The target is a GYD domain-containing protein from Candidatus Pelagibacterales.

Target sequence: MAKFFLMGNFTEKAFAGFLKDPGSDRSEVARKCSESVGAEMKSYTYLRGPYDFIVETHGTFEQMAAIKMATEGSGALKNIAICEETPMNEIANHATKVSSGYKAPGQ

Starting antibody Fv, with heavy (HC) and light (LC) chains each numbered sequentially: VH: EVTLKESGPALVKPTQTLTLTCTFSGFSSSTDPFNVGWIRQPPGKALEWLANIYELDFKYYNPSLKNRLTISKDTSKNQVVLTMTNMDPVDTATYYCARIKGNYFAVWGQGTMVTVSS VL: DIQMTQSPSSLSASVGDRVTITCLASEDISDYLAWYQQKPGKAPKLLIYAASSLHSGVPSRFSGSGSGTDYTLTISSLQPEDFATYYCQQSGDPSRTFGGGTKVEIK

This is the structural model for those sequences.
């Protein structure tokens, strides 16, 4: 399972829901949604800034895409960004091969 | 408290299709999705995972068996159905269904023995 | 697919002994590991999830440890009712691979 961070915004519909029920806990909804596709939610945080929430979820990209499609399609969420944890040091090793004309070991 | 029970034929002939049903009862669906897996165990051998089905109809199969397996659910009957085609004597095993909680098989049925012989 | 190598395949121990069982994953499974107990003629029972979390109703003499690729189940003081076969199961990918099992016999 890969580590993903899903960030997004509440729509007008979702904010109206919060105004009707200020005690609403969206983290439980997010957990159920993740489990319904076989993913595992690790954390849910409301944010101040360009995104309204960030969710750490472990799974596959297909599972993250399904969560995005279902929640945006429901009209509750928008602008969901699917961000995968990146293995920066391994990527850097590949980049040195591209930039330097790398020779195989044992030359 | 959830209980699961497997049902299906005890004896299947080679090349036939096996259909197994997992029926669950006592399910409280208020907060948690209902997710089910199938696992088998040949006599005296290790557990082997077969397939999972999740509430939003996501399905995953054991890669070595995926061409022979189909998993589906009928929520109106509280049932999950596993179909396995082209049965062979090596498929003789006890077949279990289990409720998935998170990423683990938290509650198991008692199992059903399926013998494949001519 | 993630391969699971479980050892030993069998062991004999006396009541009161400390028993350890190991599972090695072919790649990092990030604590996505469960341990099951299976008594003869019975369905498996969940003991440990998330590598170290004890499932409800499981005696405290059972514990799980490890990280990355190396995981261990420990029985701190073996009891007569612990005669069983123990399995690990990875959930680091969708394929849910089981270890080969460890049969624990009590002398």
């Amino acid at each position: 399972m890969a580590k993903f961070f899903l960030m997004g915004n509440f729509t007008e519909k979702a904010f109206a829901g919060f105004l009707k029920d200020p005690g609403s806990d969206r983290s439980e909804v997010a957990r159920k949604c993740s489990e319904s596709v076989g993913a595992e939610m690790k954390s849910y945080t409301y944010l101040r800034g360009p995104y309204d929430f960030i969710v750490e979820t472990h799974g596959t990209f297909e599972q993250m895409a399904a969560i995005k499609m279902a929640t945006e399609g429901s009209g509750a969420l928008k602008n969901i960004a699917i961000c995968e944890e990146t293995p920066m040091n391994e990527i850097a090793n590949h980049a040195t091969k591209v930039s330097s004309g790398y020779k195989a070991p044992g030359q | 408290e959830v209980t699961l029970k497997e049902s299906g034929p005890a004896l299947v002939k080679p090349t036939q299709t096996l259909t197994l049903t997992c029926t669950f009862s006592g399910f409280s669906s208020s907060t948690d999705p209902f997710n089910v897996g199938w696992i088998r165990q040949p006599p005296g051998k290790a557990l082997e995972w077969l397939a999972n089905i999740y509430e939003l109809d996501f399905k995953y199969y054991n890669p070595s068996l995926k061409n022979r397996l189909t998993i589906s659910k009928d929520t109106s009957k509280n049932q999950v159905v596993l179909t396995m085609t082209n049965m062979d004597p090596v498929d003789t095993a006890t077949y279990y269904c289990a409720r998935i909680k998170g990423n683990y098989f938290a509650v198991w049925g008692q199992g059903t023995m399926v013998t494949v012989s001519s | 697919d993630i391969q699971m190598t479980q050892s030993p395949s069998s062991l004999s121990a006396s009541v009161g002994d400390r028993v350890t069982i190991t599972c090695l994953a072919s790649e990092d499974i990030s604590d996505y590991l469960a341990w099951y107990q299976q008594k003869p003629g019975k369905a498996p029972k969940l003991l440990i999830y998330a590598a170290s979390s004890l499932h409800s109703g499981v005696p405290s003499r059972f514990s799980g440890s490890g990280s990355g690729t190396d995981y261990t189940l420990t029985i701190s003081s073996l009891q007569p009712e612990d005669f069983a076969t123990y399995y690990c199961q990875q959930s680091g990918d969708p394929s849910r691979t089981f270890g080969g099992g460890t049969k624990v016999e009590i002398k």

All structures and outcomes here come from computational prediction, not from experiment.

## Candidate 1

HC E55→Q removes the charge from a CDR-H2 residue that rests against target S36. Predicted binding is weaker, so the starting design remains the current lead. The glutamine cannot be placed reliably, and the contacts leave the loss unexplained.

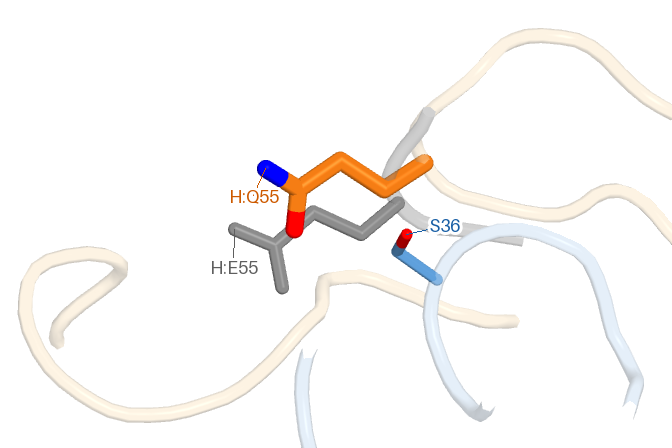
HC E55→Q beside target S36, with the old side chain in gray, the new one in orange and target residues in blue. Throughout, dashed lines are the polar contacts of just the one model drawn; the text follows the consensus of the predictions, so the two can differ.

## Candidate 2

HC L56→M alters a leucine that lies against target S36 and V37 and shares a backbone hydrogen bond with S36. The change is predicted to improve binding and is carried forward. Methionine keeps the same contacts, and its flexible, unbranched side chain may fit this helical surface more closely.

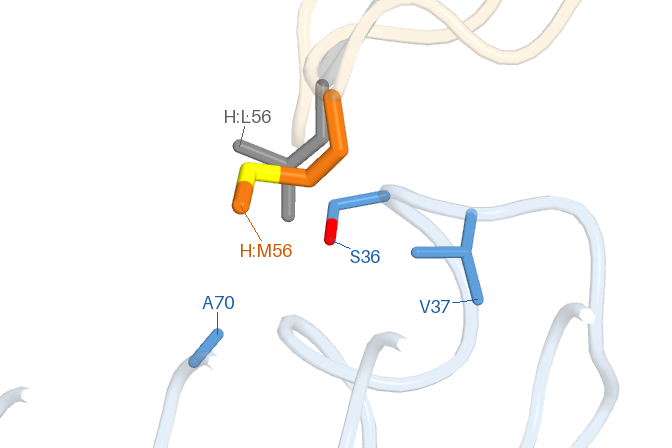
HC L56→M with target S36, V37 and A70.

## Candidate 3

HC F58→Y adds a hydroxyl to a ring seated against target V37, E62, Q63 and A66. This candidate is predicted to bind far worse than the current lead. No reliable pose emerges, but the site may lack room or a hydrogen-bond partner for the hydroxyl.

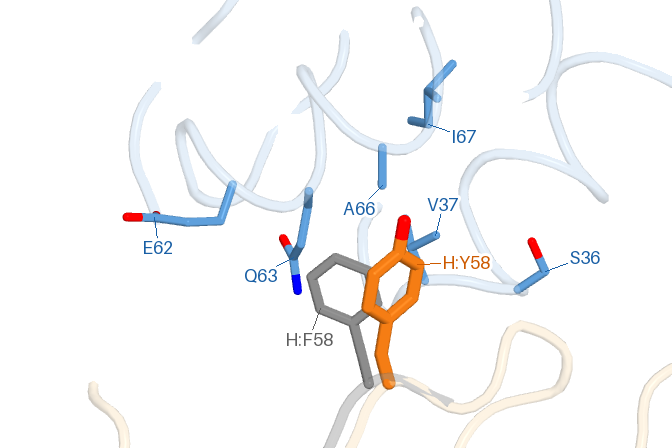
HC F58→Y, overlaid on the earlier design's pose, with target S36, V37, E62, Q63, A66 and I67.

## Candidate 4

LC G92→L adds a side chain to a CDR-L3 residue whose backbone hydrogen-bonds to that of target M1. Predicted binding weakens, and glycine stays. Leucine loses the bond and only grazes M1, suggesting that its bulk disturbs the backbone pairing. Elsewhere, HC N103 gains packing against target E40, and HC D32 is no longer near the like-charged target E35.

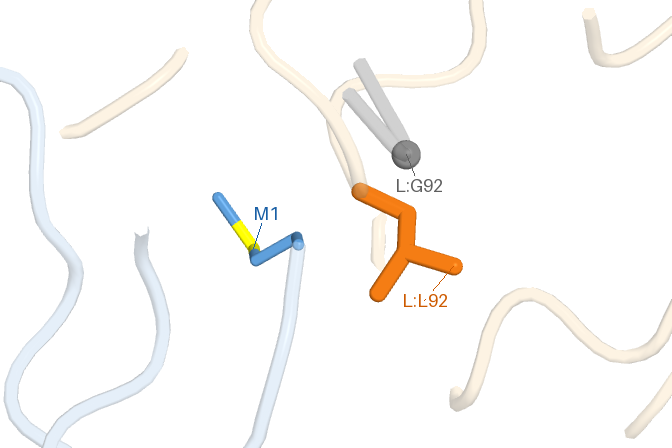
LC G92→L with target M1.

## Candidate 5

HC F58→N/LC Y32→L/LC G92→L changes both chains. HC F58 contacts target V37, E62, Q63 and A66, while LC G92 bonds to the backbone of target M1. LC Y32 lies against target M1, E40 and H58 and hydrogen-bonds to H58.

Predicted binding is much weaker, and the set is dropped. None of the new residues is placed with confidence. Losing the aromatic surfaces is a plausible cause, although LC G92→L is already unfavorable alone.

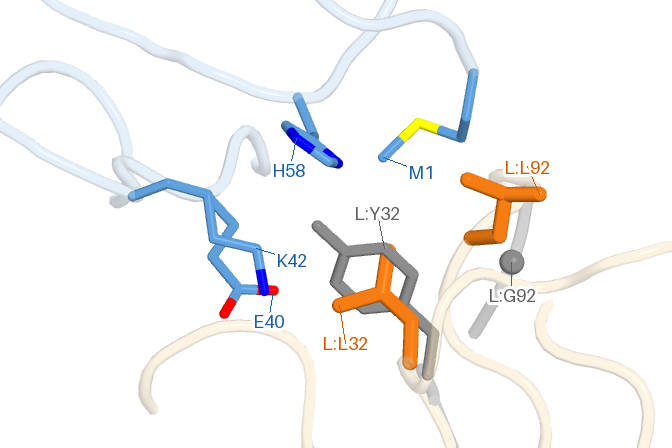
LC Y32→L/LC G92→L with target M1, E40, K42 and H58.

## Candidate 6

LC G92→M/LC P94→T replaces the glycine bonded to target M1 and a proline resting on target T60. The pair is predicted to bind better and becomes the current lead. Methionine preserves the backbone bond, while threonine only brushes T60. Removing proline may relax the loop, but this comparison cannot separate the changes.

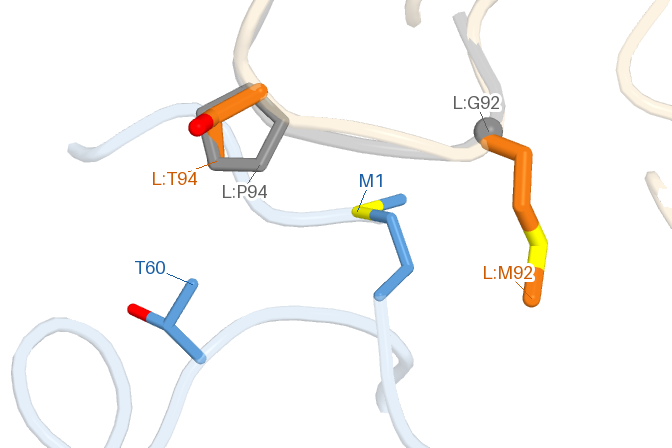
LC G92→M/LC P94→T with target M1 and T60.

## Candidate 7

HC F58→I substitutes an aliphatic side chain for the ring contacting target V37, E62, Q63 and A66. It is predicted to impair binding and is not kept. Isoleucine retains only V37, which suggests that hydrophobicity is insufficient without the ring's reach.

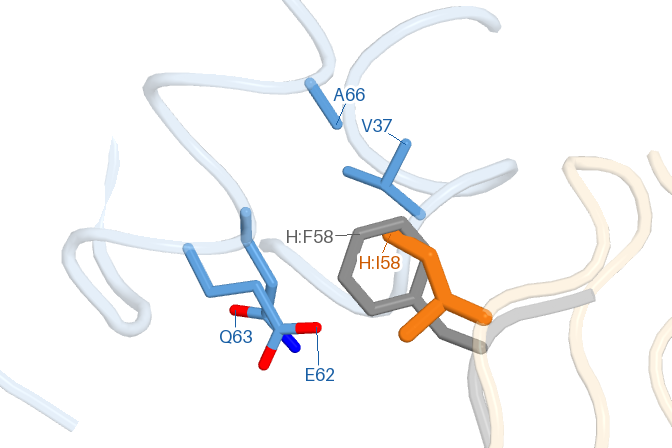
HC F58→I with target V37, E62, Q63 and A66.

## Candidate 8

HC S28→D/HC P33→L/HC N103→L spans CDR-H1 and CDR-H3. The serine has no consistent target contact, the proline sits against target K32, E35 and S36, and the asparagine hydrogen-bonds to target E40. Predicted binding is stronger, and all three changes are carried forward.

HC D28 still has no consistent partner, and HC L33 keeps the proline's contacts. HC L103 trades the hydrogen bond for packing against target M1 and E40, while HC D32 is no longer close to target E35. Added nonpolar contact and reduced charge repulsion may both contribute.

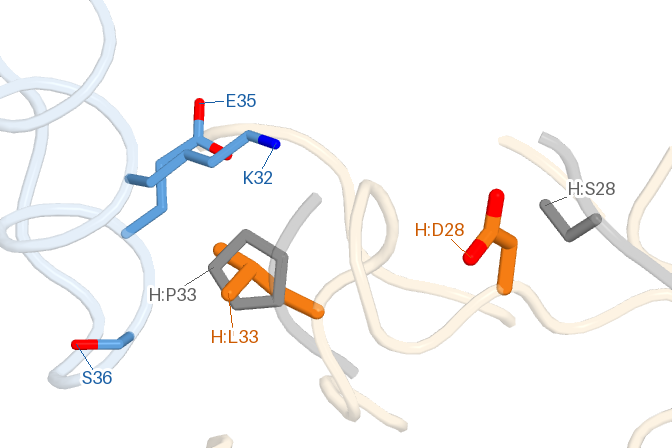
HC P33→L/HC S28→D with target K32, E35 and S36.

## Candidate 9

LC M92→G restores glycine where the backbone pairs with target M1. The reversion is predicted to improve binding and joins the current lead. The pairing persists, and HC G102 gains a backbone hydrogen bond to target E35. This LC position seems to work through its backbone, with no need for leucine or methionine. By inference, LC P94→T probably drives the gain in candidate 6.

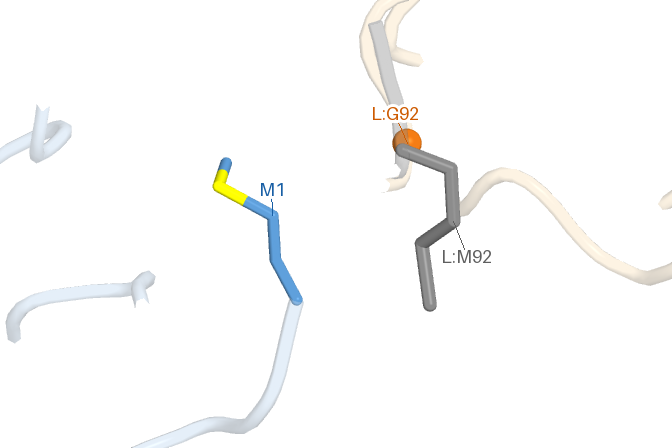
LC M92→G with target M1.

## Candidate 10

HC G102→K/HC L103→N alters the glycine bonded to target E35 and the leucine lying against target M1 and E40. The candidate is predicted to bind worse and is set aside. Lysine only skims target E35 and E40, and asparagine makes marginal contact with target M1, G38, A39 and E40. The bond to E35 disappears, as does the backbone bond from HC T31 to target K32. A positive charge near these glutamates apparently cannot make up for the lost fit.

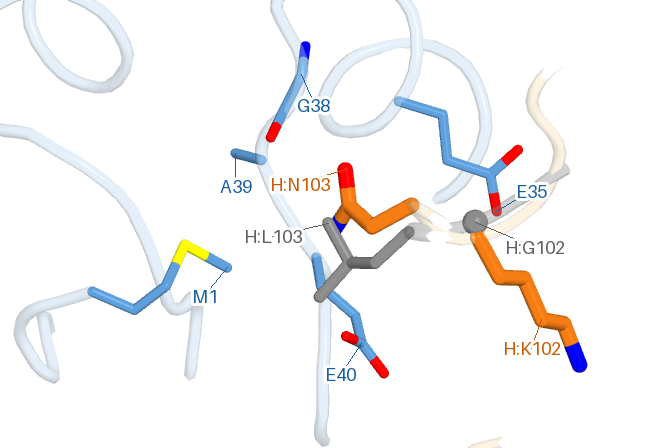
HC G102→K/HC L103→N with target M1, E35, G38, A39 and E40.

## Candidate 11

LC S30→D puts a negative charge at a CDR-L1 position with no stable target contact. Predicted binding is essentially unchanged, so the current lead stands. Aspartate scarcely reaches target H58 and is probably too peripheral to matter.

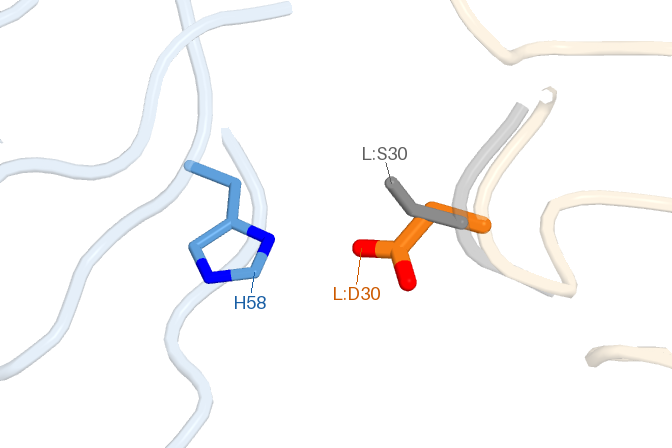
LC S30→D with target H58.

## Candidate 12

HC Y60→W replaces a tyrosine that hydrogen-bonds to target Q63. Predicted binding is weaker, and tyrosine is retained. Tryptophan leans against target G38 and Q63 without that bond, suggesting that the polar interaction is worth more than extra ring surface.

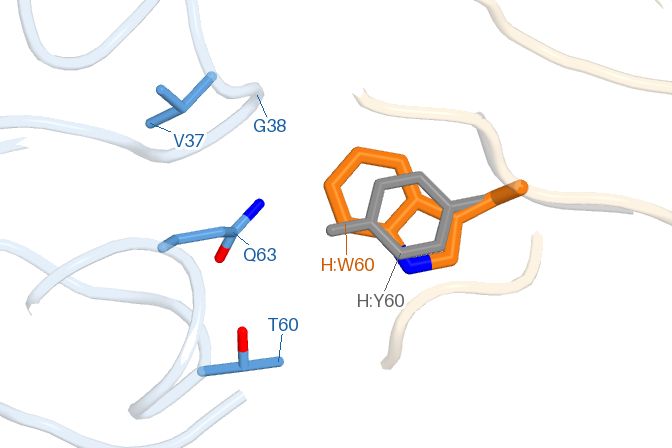
HC Y60→W with target V37, G38, T60 and Q63.

## Candidate 13

HC Y54→N exchanges the ring covering target V37 and G38 for a small amide. The change is predicted to impair binding severely and is discarded. The new pose is uncertain, but asparagine is probably too short and polar to cover this patch.

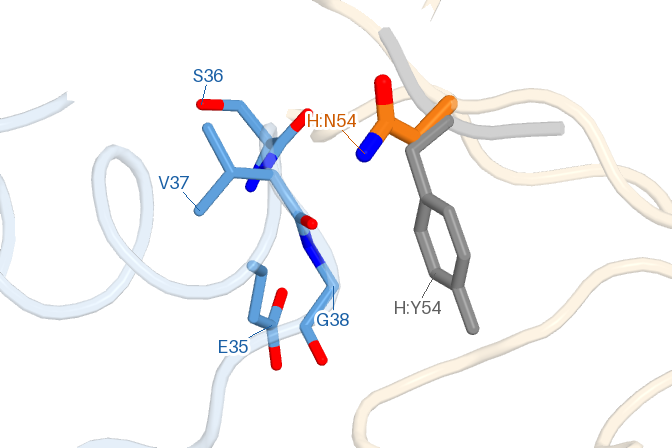
HC Y54→N, overlaid on the earlier design's pose, with target E35, S36, V37 and G38.

## Candidate 14

HC L103→N reverts only the leucine contacting target M1 and E40. This candidate is predicted to bind worse, so leucine stays. Asparagine recovers its hydrogen bond to E40, but the packing is lost, along with the bond from HC G102 to target E35. Leucine therefore probably contributes to the gain in candidate 8, and its removal may explain candidate 10 without any penalty from lysine.

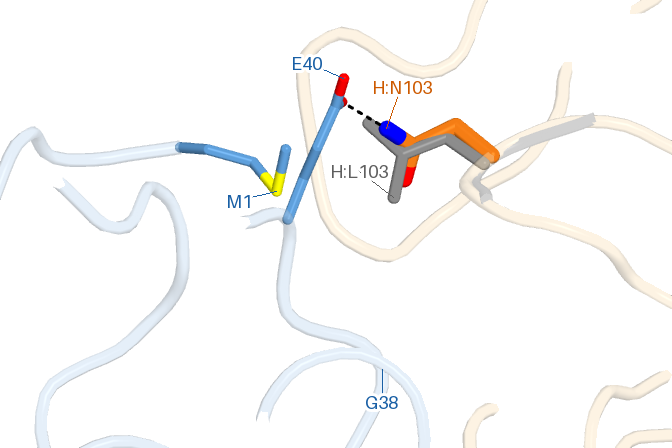
HC L103→N with target M1, G38 and E40.

## Candidate 15

HC F58→W/HC L103→V/LC Y32→R changes the phenylalanine against target V37, E62, Q63 and A66, together with the leucine and tyrosine against target M1 and E40. The tyrosine also touches and hydrogen-bonds to target H58. Predicted binding is far weaker, and none of the changes is kept.

Tryptophan retains the phenylalanine's partners, but valine reaches only E40 and arginine only M1. HC L33 loses target S36, HC G102 loses its bond to target E35, and the backbone bond to target K32 shifts from HC T31 to HC S30. These scattered losses suggest a shifted fit that cannot be assigned to any single change.

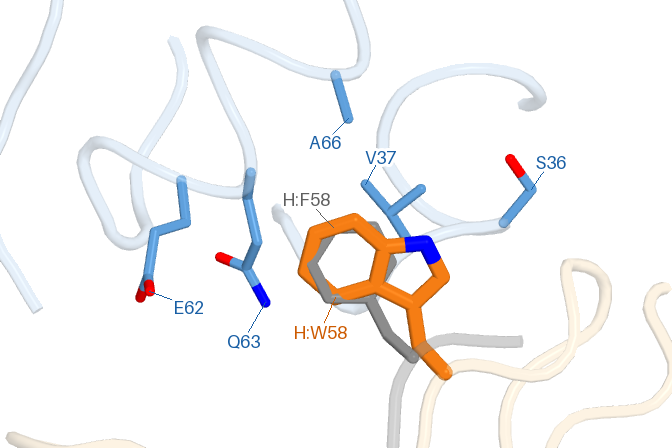
HC F58→W with target S36, V37, E62, Q63 and A66.

## Final design and target preferences

Candidate 9 is the best overall, carrying HC S28→D/HC P33→L/HC L56→M/HC N103→L/LC P94→T. Its predicted binding is far stronger than the starting design's, with moderate confidence in the modelled interface.

Final sequence: VH: EVTLKESGPALVKPTQTLTLTCTFSGFDSSTDLFNVGWIRQPPGKALEWLANIYEMDFKYYNPSLKNRLTISKDTSKNQVVLTMTNMDPVDTATYYCARIKGLYFAVWGQGTMVTVSS VL: DIQMTQSPSSLSASVGDRVTITCLASEDISDYLAWYQQKPGKAPKLLIYAASSLHSGVPSRFSGSGSGTDYTLTISSLQPEDFATYYCQQSGDTSRTFGGGTKVEIK

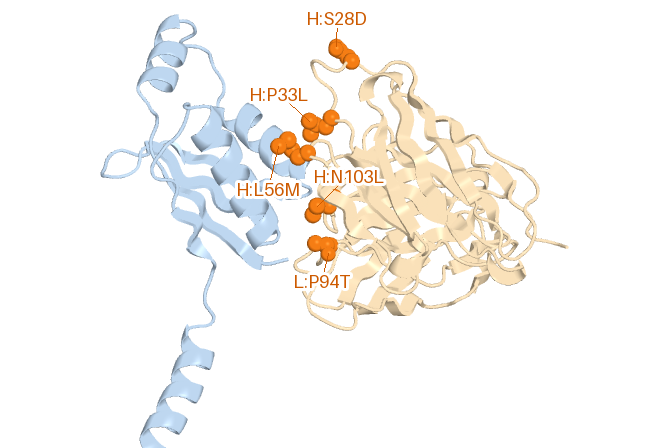
The final complex, with the target in pale blue, the binder in pale orange and side chains that differ from the start as orange spheres.

The predictions favor aromatic and nonpolar coverage of target S36 to G38 and the helix bearing Q63. This comes from tyrosine at HC 54, flexible methionine at HC 56 and phenylalanine at HC 58, supported by glutamate at HC 55 and a hydrogen-bonding tyrosine at HC 60. Around target M1 and E40, they favor leucine at HC 103 and glycine at LC 92. LC Y32, LC T94 and HC L33 also belong to the favored design, though none is tested alone. Hydrogen bonds from HC T31, N35 and G102 to target K32 and E35 complete the modelled interface.

The predictions argue most strongly against adding a hydroxyl to HC F58 or replacing HC Y54 with a small polar residue. They also disfavor isoleucine at HC 58, bulk at LC 92, asparagine at HC 103 and giving up the HC Y60 hydrogen bond for a larger ring.